# Interface mutations in a nanobody designed against a bacterial four-helix bundle protein

Target, a bacterial four-helix bundle protein: MKTERKNINRGFKRLNVWKDSVLLYILAYKIFGKFPFELKKIAANNIDAAHSISRNIAEGYCRRSLKEYLNHLNIALGSCGEFHSCYESCMQAEQISEEEYEELDVLHYKVENQLLKLIESLQRKQKGGQWKNTFPVE

Starting nanobody (VHH): QVQLAESGGGLVQPGGSLRLSCSASGGKLVFLAMGWYRQAPGKQRELVASINLLVGGITNYADSVKGRFTISRDNVEKRVYLEMNNLKPEDTAVYYCNAEHKGVNYWGQGTQVTVSS

Backbone model:
């Protein structure tokens, strides 16, 4: 049966960057969720930083103007930097293995670059003129 | 140095089956994805199938092979397989194994698949 919804605000689910940022969150949960009790606050903060990337992408997508969309994507990009610092610090403190670090870094690299490309694309549309409507699916 | 090795190519009749295998050696790079591309004479190299190696084993297929080809992986041996069923003359090409690390693509030497009556 068809279950297609007509609500365009759900279109963020079709963005590759959103899909991959959710995968990054899942990987972060897998790796940091195994931290011992004394590191539970660090684990929670790391997982939240990863999750913040997808949350800000979705929030920006649902905003009514291109300016607001770009603002939230820039916040998502900041969350990419925060998360990078999180797992880099954990590697240097020997709290994750070299393999775990590299798994995070490979997927983070993809998400960060996808986000930068999306931002660049939208900045070109901003220079080309004012835009009034919710964005089409990318 | 990372090296990709394909095997399993050959000559087969239309409607037949082949199983391609690819293994990665010579390094400890973590790959985001592995997959198969093909190139027929005079044509551009095209994606056939890919599989994500980090989370969930998500697969992607070219429309022309959906339902006939299956990509899978062996986590223990770090191998990727392409099961090719119901082969058609249009599938004739050199098939290349591909692996991606941080936007860099690594390629095998290729294996010939020929489908002819």
């Amino acid at each position: 049966m068809k279950t297609e919804r007509k609500n365009i605000n759900r279109g963020f689910k079709r963005l590759n960057v959103w899909k991959d940022s959710v995968l990054l969150y899942i990987l972060a949960y897998k790796i940091f969720g195994k931290f011992p009790f004394e590191l539970k606050k660090i684990a929670a903060n790391n997982i939240d930083a990863a999750h913040s990337i997808s949350r800000n992408i979705a929030e920006g997508y649902c905003r009514r103007s291109l300016k607001e969309y770009l603002n939230h994507l820039n916040i998502a990009l900041g969350s990419c930097g925060e998360f990078h610092s999180c797992y880099e610090s954990c590697m240097q403190a020997e709290q994750i293995s070299e393999e775990e670090y590299e798994e995070l870094d490979v997927l983070h690299y993809k998400v960060e670059n996808q986000l930068l490309k999306l931002i660049e694309s939208l900045q070109r549309k901003q220079k080309g003129g004012q835009w009034k409507n919710t964005f089409p699916v990318e | 140095q990372v090296q990709l090795a394909e095997s399993g190519g050959g000559l087969v009749q239309p409607g037949g089956s082949l199983r391609l295998s690819c293994s990665a050696s010579g390094g400890k790079l973590v790959f985001l994805a592995m997959g198969w591309y093909r190139q027929a004479p005079g044509k551009q190299r095209e994606l056939v199938a890919s599989i994500n190696l980090l989370v969930g084993g998500i697969t992607n297929y070219a429309d022309s092979v959906k339902g006939r080809f299956t990509i899978s992986r062996d986590n223990v041996e770090k191998r990727v397989y392409l099961e090719m069923n119901n082969l058609k003359p249009e599938d004739t090409a050199v098939y290349y194994c591909n692996a991606e690390h941080k936007g860099v693509n690594y390629w095998g030497q290729g294996t010939q698949v020929t489908v002819s009556s």

The site lies on the target's helices. It combines hydrophobic residues (Leu23, Ile26, Leu27, Val106, Leu107) with acidic ones (Asp20, Glu99, Glu102, Glu103, Asp105), along with Tyr109 and Lys110. Numbering is sequential along each chain and follows no antibody scheme, and every mutation is in the binder.

All structures and binding outcomes here are computational estimates, and none has been measured. Each variant is built from and compared with the reference, the best design so far, which is initially the starting nanobody.

## 1. p.Lys102Tyr

With p.Lys102Tyr in CDR3, the binder is predicted to bind less strongly. The original lysine forms salt bridges with target Glu102 and Asp105 and rests against Val106 and Tyr109. The variant cannot be placed reliably on the target, so its contacts are unknown. Losing the positive charge may be costly in this background, and the reference is unchanged.

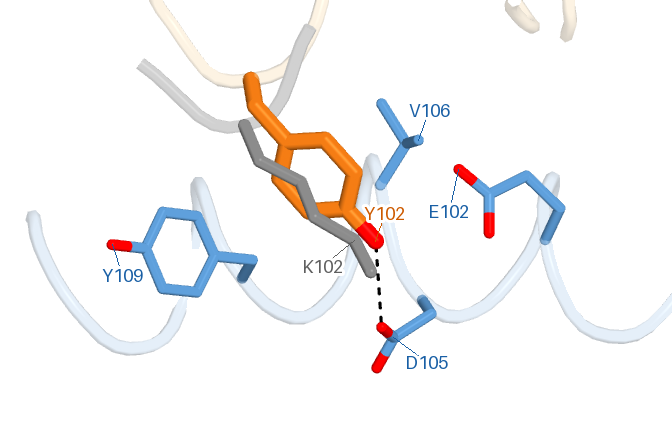
Close-up of p.Lys102Tyr with target Glu102, Asp105, Val106 and Tyr109, showing the old side chain in gray, the new one in orange and target residues in blue. Each close-up shows one of several predicted models, with close polar atoms joined by dashes; the discussion ignores those that don't recur across predictions.

## 2. p.Leu32Tyr and p.Lys102Glu

The variant carrying p.Leu32Tyr and p.Lys102Glu loses predicted affinity. In the reference, Leu32 of CDR1 lies against target Lys110, while binder Lys102 pairs with acidic side chains. No dependable model of the new complex emerges. Glutamate could be repelled by target Glu102 and Asp105, and tyrosine could crowd position 32, but the effects cannot be separated. Neither mutation is kept.

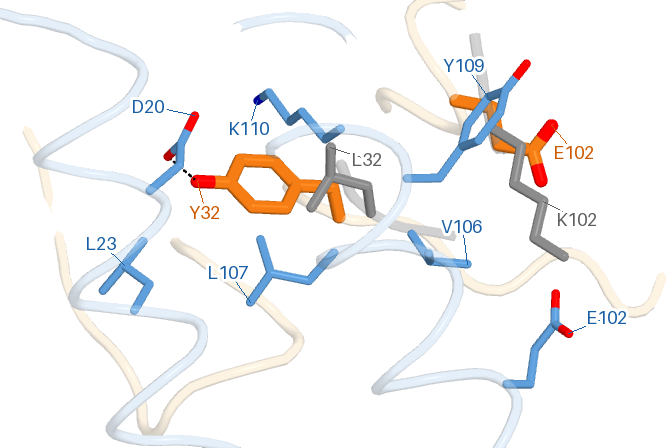
Close-up of p.Leu32Tyr and p.Lys102Glu with target residues including Glu102, Val106, Tyr109 and Lys110.

## 3. p.Leu54Tyr

Against the target, p.Leu54Tyr is computed to perform worse than the reference. Leu54 of CDR2 contacts target Glu103 and Val106. The variant's binding geometry is uncertain, but an aromatic ring may be too large for a position so close to the helix. Leucine stays.

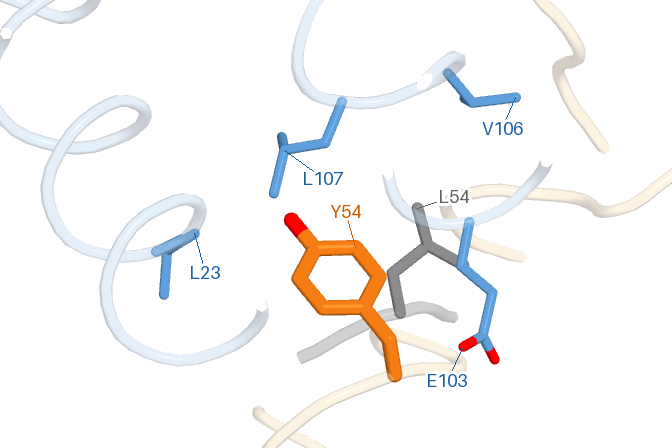
Close-up of p.Leu54Tyr with target Leu23, Glu103, Val106 and Leu107.

## 4. p.His101Tyr

By the model's reckoning, p.His101Tyr gives about as good a binder as the reference. His101 of CDR3 only grazes target Glu102 and Val106, which may explain the indifference, although the tyrosine variant has no trustworthy pose to inspect. The mutation is not adopted.

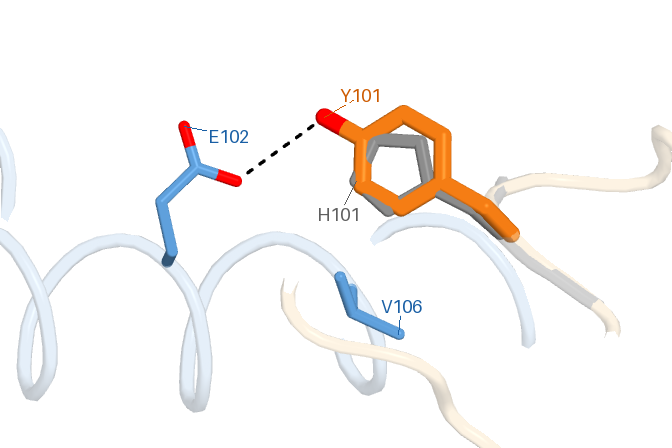
Close-up of p.His101Tyr with target Glu102 and Val106.

## 5. p.Leu32Met

With p.Leu32Met, the complex is expected to form less readily. Methionine preserves the hydrophobic character of the leucine that meets target Lys110, but it is longer, unbranched and more flexible. Shape may therefore matter here, though the variant docks too uncertainly to show how. The reference stands.

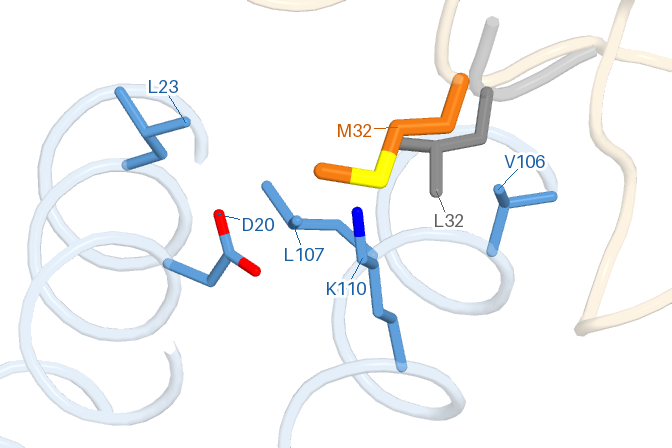
Close-up of p.Leu32Met with target residues including Val106, Leu107 and Lys110.

## 6. p.Gly103Asp

If the binder carries p.Gly103Asp, it is predicted to bind more strongly. Gly103 of CDR3 scarcely reaches target Tyr109, whereas aspartate packs against it. Supplying a side chain where there was none plausibly extends the interface, and replacing glycine may also stiffen the loop. This variant becomes the reference.

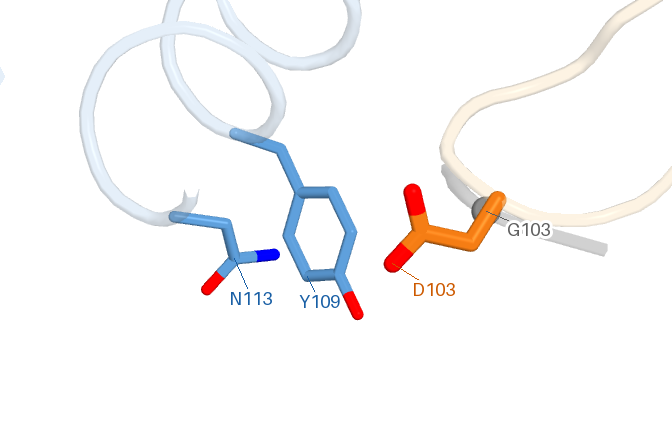
Close-up of p.Gly103Asp with target Tyr109 and Asn113.

## 7. p.Val30Ile and p.Asn52Tyr

The p.Val30Ile and p.Asn52Tyr variant gains predicted affinity. In CDR1, isoleucine keeps valine's contacts with target Glu102, Glu103 and Val106. In CDR2, asparagine makes only marginal contact with target Leu23, while tyrosine packs against Leu23 and Asp20 and hydrogen-bonds to Asp20. Binder Val55 loses touch with target Leu27. The larger contact change is at position 52, but this comparison cannot divide the credit. Both mutations are carried forward.

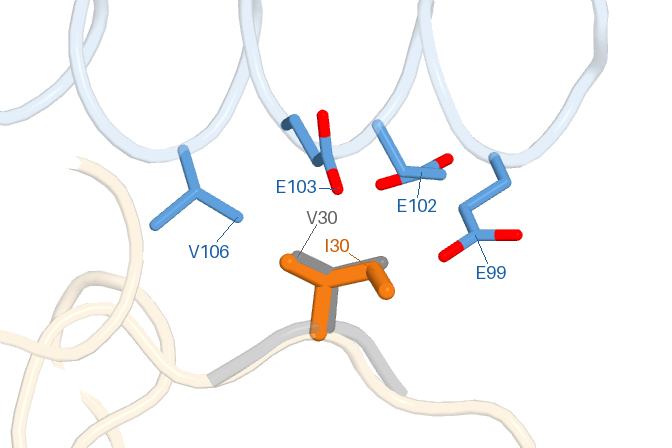
Close-up of p.Val30Ile with target Glu99, Glu102, Glu103 and Val106.

## 8. p.Tyr52Val

In the calculation, p.Tyr52Val performs worse than the reference. Valine still touches target Leu23 but gives up the packing and hydrogen bond with Asp20. Elsewhere, binder Leu32, Val55 and Glu100 pick up target Leu107, Leu27 and Lys110, respectively, while binder Ile30 leaves Val106 and Ile58 leaves Leu23. This isolated change suggests that tyrosine's reach and hydroxyl group are valuable, and Tyr52 is retained.

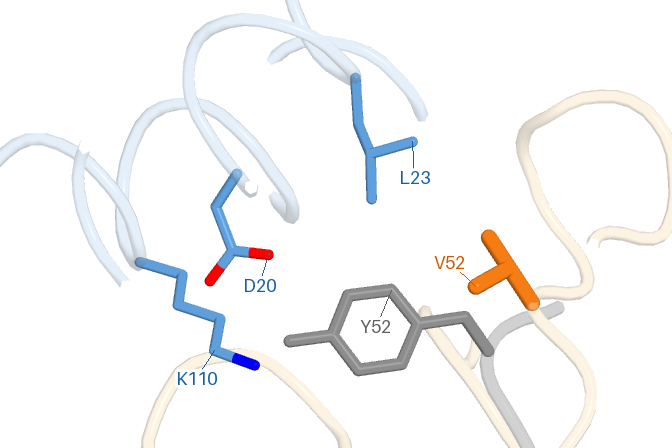
Close-up of p.Tyr52Val with target Asp20, Leu23 and Lys110.

## 9. p.Leu54Val

The model rates p.Leu54Val a stronger binder than the reference. The shorter side chain keeps target Glu103 and exchanges Val106 for Leu107. Binder Leu32 also reaches Leu107 and binder Val55 regains Leu27, although Ile30 loses target Val106. Together with the result for tyrosine at position 54, this suggests that a compact residue lets the loops settle against the hydrophobic surface. Val54 joins the reference.

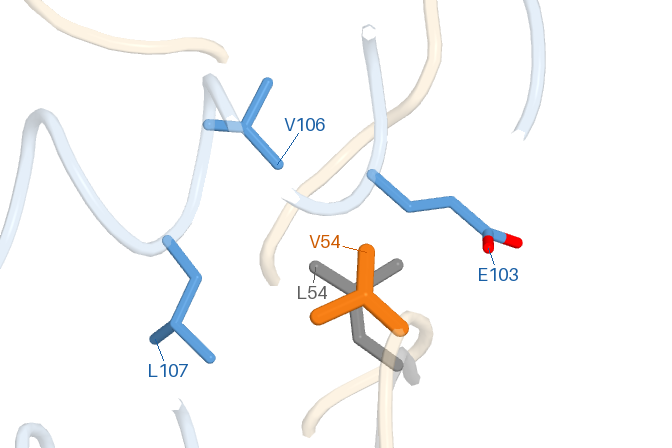
Close-up of p.Leu54Val with target Glu103, Val106 and Leu107.

## 10. p.Asp103Trp

With p.Asp103Trp, the complex is predicted to form about as readily. In the current reference, binder Asp103 both packs against target Tyr109 and hydrogen-bonds to it. Tryptophan keeps only the packing, and its broader surface may offset the missing bond. A negative charge thus seems dispensable here, but with no clear gain, aspartate remains.

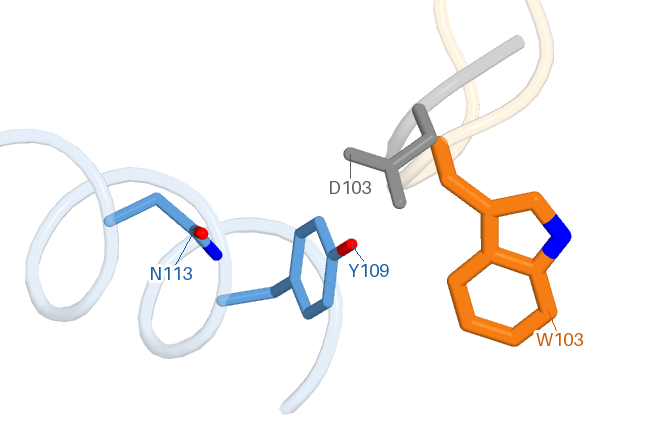
Close-up of p.Asp103Trp with target Tyr109 and Asn113.

## 11. p.Ile58Val and p.Lys102Tyr

Given p.Ile58Val and p.Lys102Tyr, the binder is expected to bind more strongly. Val58 of CDR2 preserves isoleucine's contact with target Leu23. Binder Lys102, whose salt bridging is by now confined to target Asp105, gives way to a tyrosine that hydrogen-bonds to Asp105 and still packs against Asp105, Val106 and Tyr109. Binder Ile30 gains a backbone hydrogen bond to target Glu102.

The same tyrosine is unfavorable in variant 1, so its effect may depend on the intervening mutations or on Val58. Neither change is isolated here, and both enter the reference.

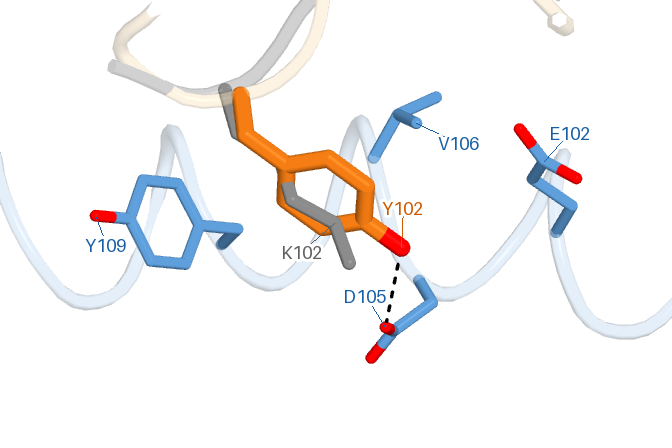
Close-up of p.Lys102Tyr with target Glu102, Asp105, Val106 and Tyr109.

## 12. p.Leu32Pro and p.Tyr102His

The p.Leu32Pro and p.Tyr102His variant suffers a large loss of predicted affinity. Binder Leu32 spans target Val106, Leu107 and Lys110, but proline retains only Val106. Histidine keeps target Tyr109 while losing Val106 and all contact with Asp105.

The binder also loses the Ile30 backbone hydrogen bond, the Val55 contact with target Leu27, and a salt bridge from its Glu100 to target Lys110. A new hydrogen bond from binder Asp103 to target Asn113 does not compensate. Smaller side chains and proline's backbone constraint could each contribute, and both mutations are discarded.

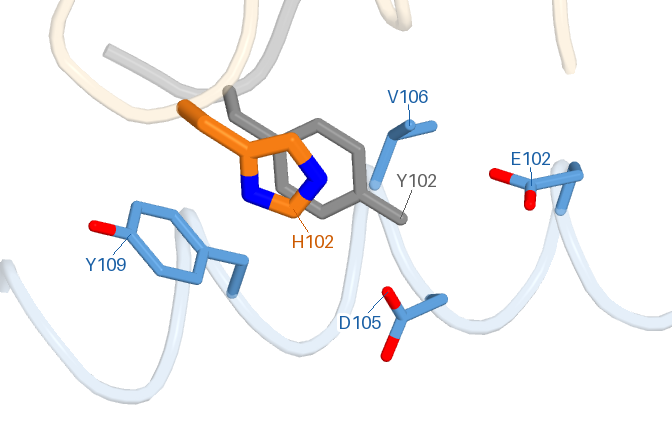
Close-up of p.Tyr102His with target Glu102, Asp105, Val106 and Tyr109.

## 13. p.Leu32Glu

Against the target, p.Leu32Glu is modelled as performing worse than the reference. Glutamate keeps target Val106 but loses Leu107 and Lys110, forming no salt bridge with that lysine. Binder Tyr52 now touches Lys110, and binder Asp103 moves its hydrogen bond from target Tyr109 to Asn113. A carboxylate probably suits this largely nonpolar spot poorly. Given the methionine result as well, leucine seems favored for both shape and hydrophobicity, and it stays.

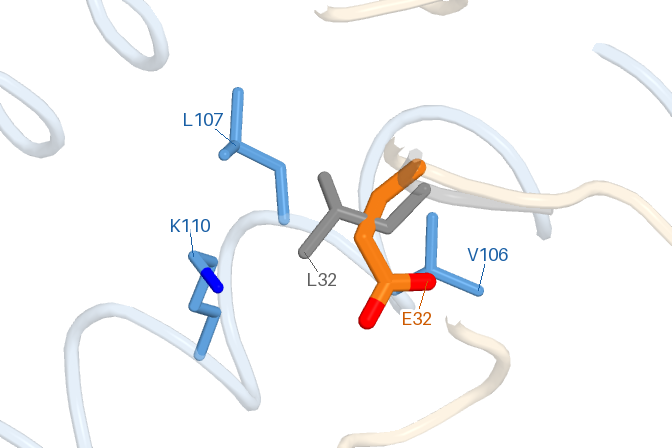
Close-up of p.Leu32Glu with target Val106, Leu107 and Lys110.

## 14. p.Tyr102Trp

According to the model, p.Tyr102Trp makes a weaker binder than the reference. Tryptophan still lies against target Val106 and Tyr109, but the packing and hydrogen bond with Asp105 disappear, as does the backbone bond from binder Ile30 to target Glu102. An aromatic ring alone appears insufficient without a donor positioned for Asp105. Tyrosine is kept.

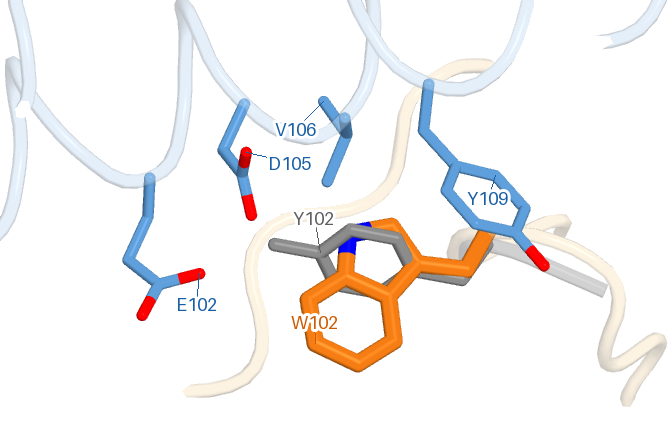
Close-up of p.Tyr102Trp with target Glu102, Asp105, Val106 and Tyr109.

## 15. p.Leu29Ser and p.Ile30Tyr

With p.Leu29Ser and p.Ile30Tyr in CDR1, the complex is predicted to form less readily. Position 29 only brushes target Glu102, before and after. Tyr30 keeps target Glu102 and Glu103 and adds Glu99, but lacks the backbone hydrogen bond to Glu102. Binder Asp103 trades its hydrogen bond with target Tyr109 for one with Asn113 and a salt bridge with Lys110. The added contacts may reflect a less favorable seating, though neither mutation can be singled out. The reference is unchanged.

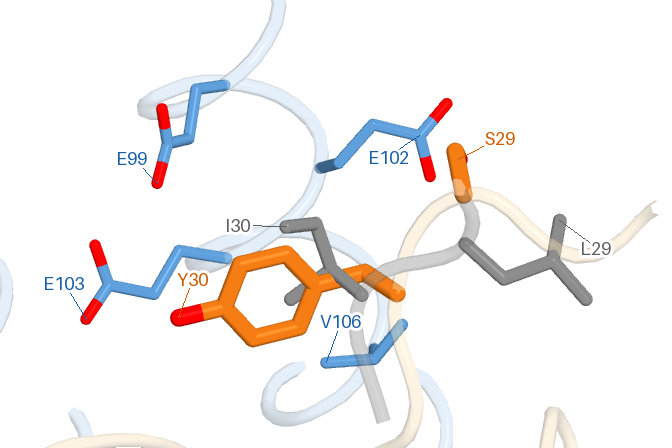
Close-up of p.Ile30Tyr and p.Leu29Ser with target Glu99, Glu102, Glu103 and Val106.

## 16. p.Ile30Leu and p.Asp103Tyr

If p.Ile30Leu and p.Asp103Tyr are introduced, the binder is computed to bind less strongly. Leucine retains the packing with target Glu102 and Glu103 but not the backbone hydrogen bond. Binder Tyr103 loses the hydrogen bond to target Tyr109, yet packs against Tyr109, Lys110 and Asn113 and hydrogen-bonds to the Lys110 backbone. The contacts do not clearly explain the decline, although the missing bond at position 30 recalls variant 15. Neither change is adopted.

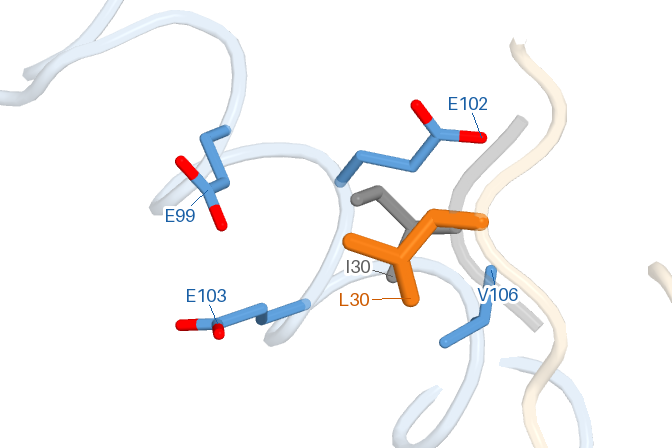
Close-up of p.Ile30Leu with target Glu99, Glu102, Glu103 and Val106.

## 17. p.Tyr52Ser and p.Asp103Glu

The p.Tyr52Ser and p.Asp103Glu variant shows a large drop in predicted affinity. In the reference, binder Tyr52 engages target Asp20 and Leu23, and binder Asp103 engages Tyr109. The variant yields no credible bound structure. Serine is probably too short to replace tyrosine, consistent with variant 8, but the longer acid at position 103 may also contribute. The reference stands.

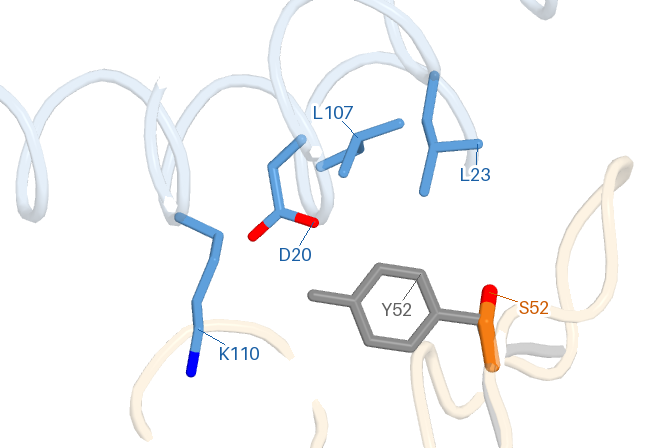
Close-up of p.Tyr52Ser, with the variant laid onto the reference's pose, showing target Asp20, Leu23, Leu107 and Lys110.

## The best design and what the target favors

Variant 11 is the best design overall, with a confidently modelled interface and far better predicted binding than the starting nanobody. It carries p.Val30Ile, p.Asn52Tyr, p.Leu54Val, p.Ile58Val, p.Lys102Tyr and p.Gly103Asp.

Final nanobody: QVQLAESGGGLVQPGGSLRLSCSASGGKLIFLAMGWYRQAPGKQRELVASIYLVVGGVTNYADSVKGRFTISRDNVEKRVYLEMNNLKPEDTAVYYCNAEHYDVNYWGQGTQVTVSS

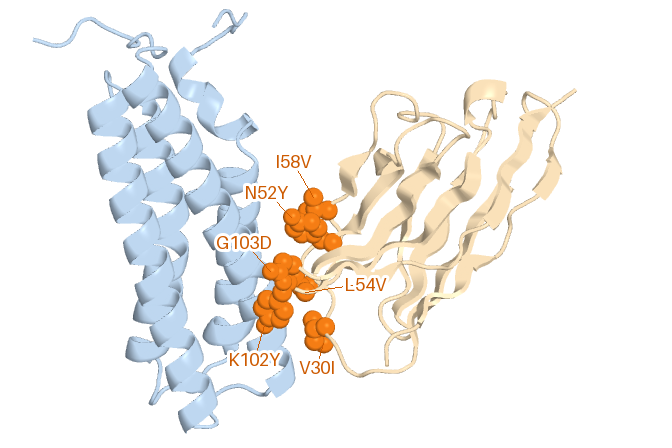
The whole final complex, with the target in pale blue, the binder in pale orange and side chains that differ from the start as orange spheres.

The predictions favor branched aliphatic side chains over the target's hydrophobic surface. Binder Leu32 covers target Val106, Leu107 and Lys110, and the compact Val54 fits against Glu103 and Leu107. Binder Val55 meets target Leu23, Ile26 and Leu27, with Val58 also on Leu23. Binder Ile30 rests on target Glu102 and Glu103 and makes a backbone hydrogen bond to Glu102.

Around this patch, they favor tyrosines that combine packing with hydrogen bonding to an acid: binder Tyr52 with target Asp20 and, in the final background, binder Tyr102 with target Asp105. Binder Glu100 pairs with target Lys110. Binder position 103 benefits from a side chain against target Tyr109, with aspartate and tryptophan about equal.

The predictions argue against methionine or glutamate at binder position 32, valine at 52, tyrosine at 54 and tryptophan at 102. Proline or tyrosine at 32, serine at 52, histidine or glutamate at 102 and replacements for Ile30 are also suspect, though they appear only in paired mutations. Added bulk or extra contacts alone do not ensure better predicted binding.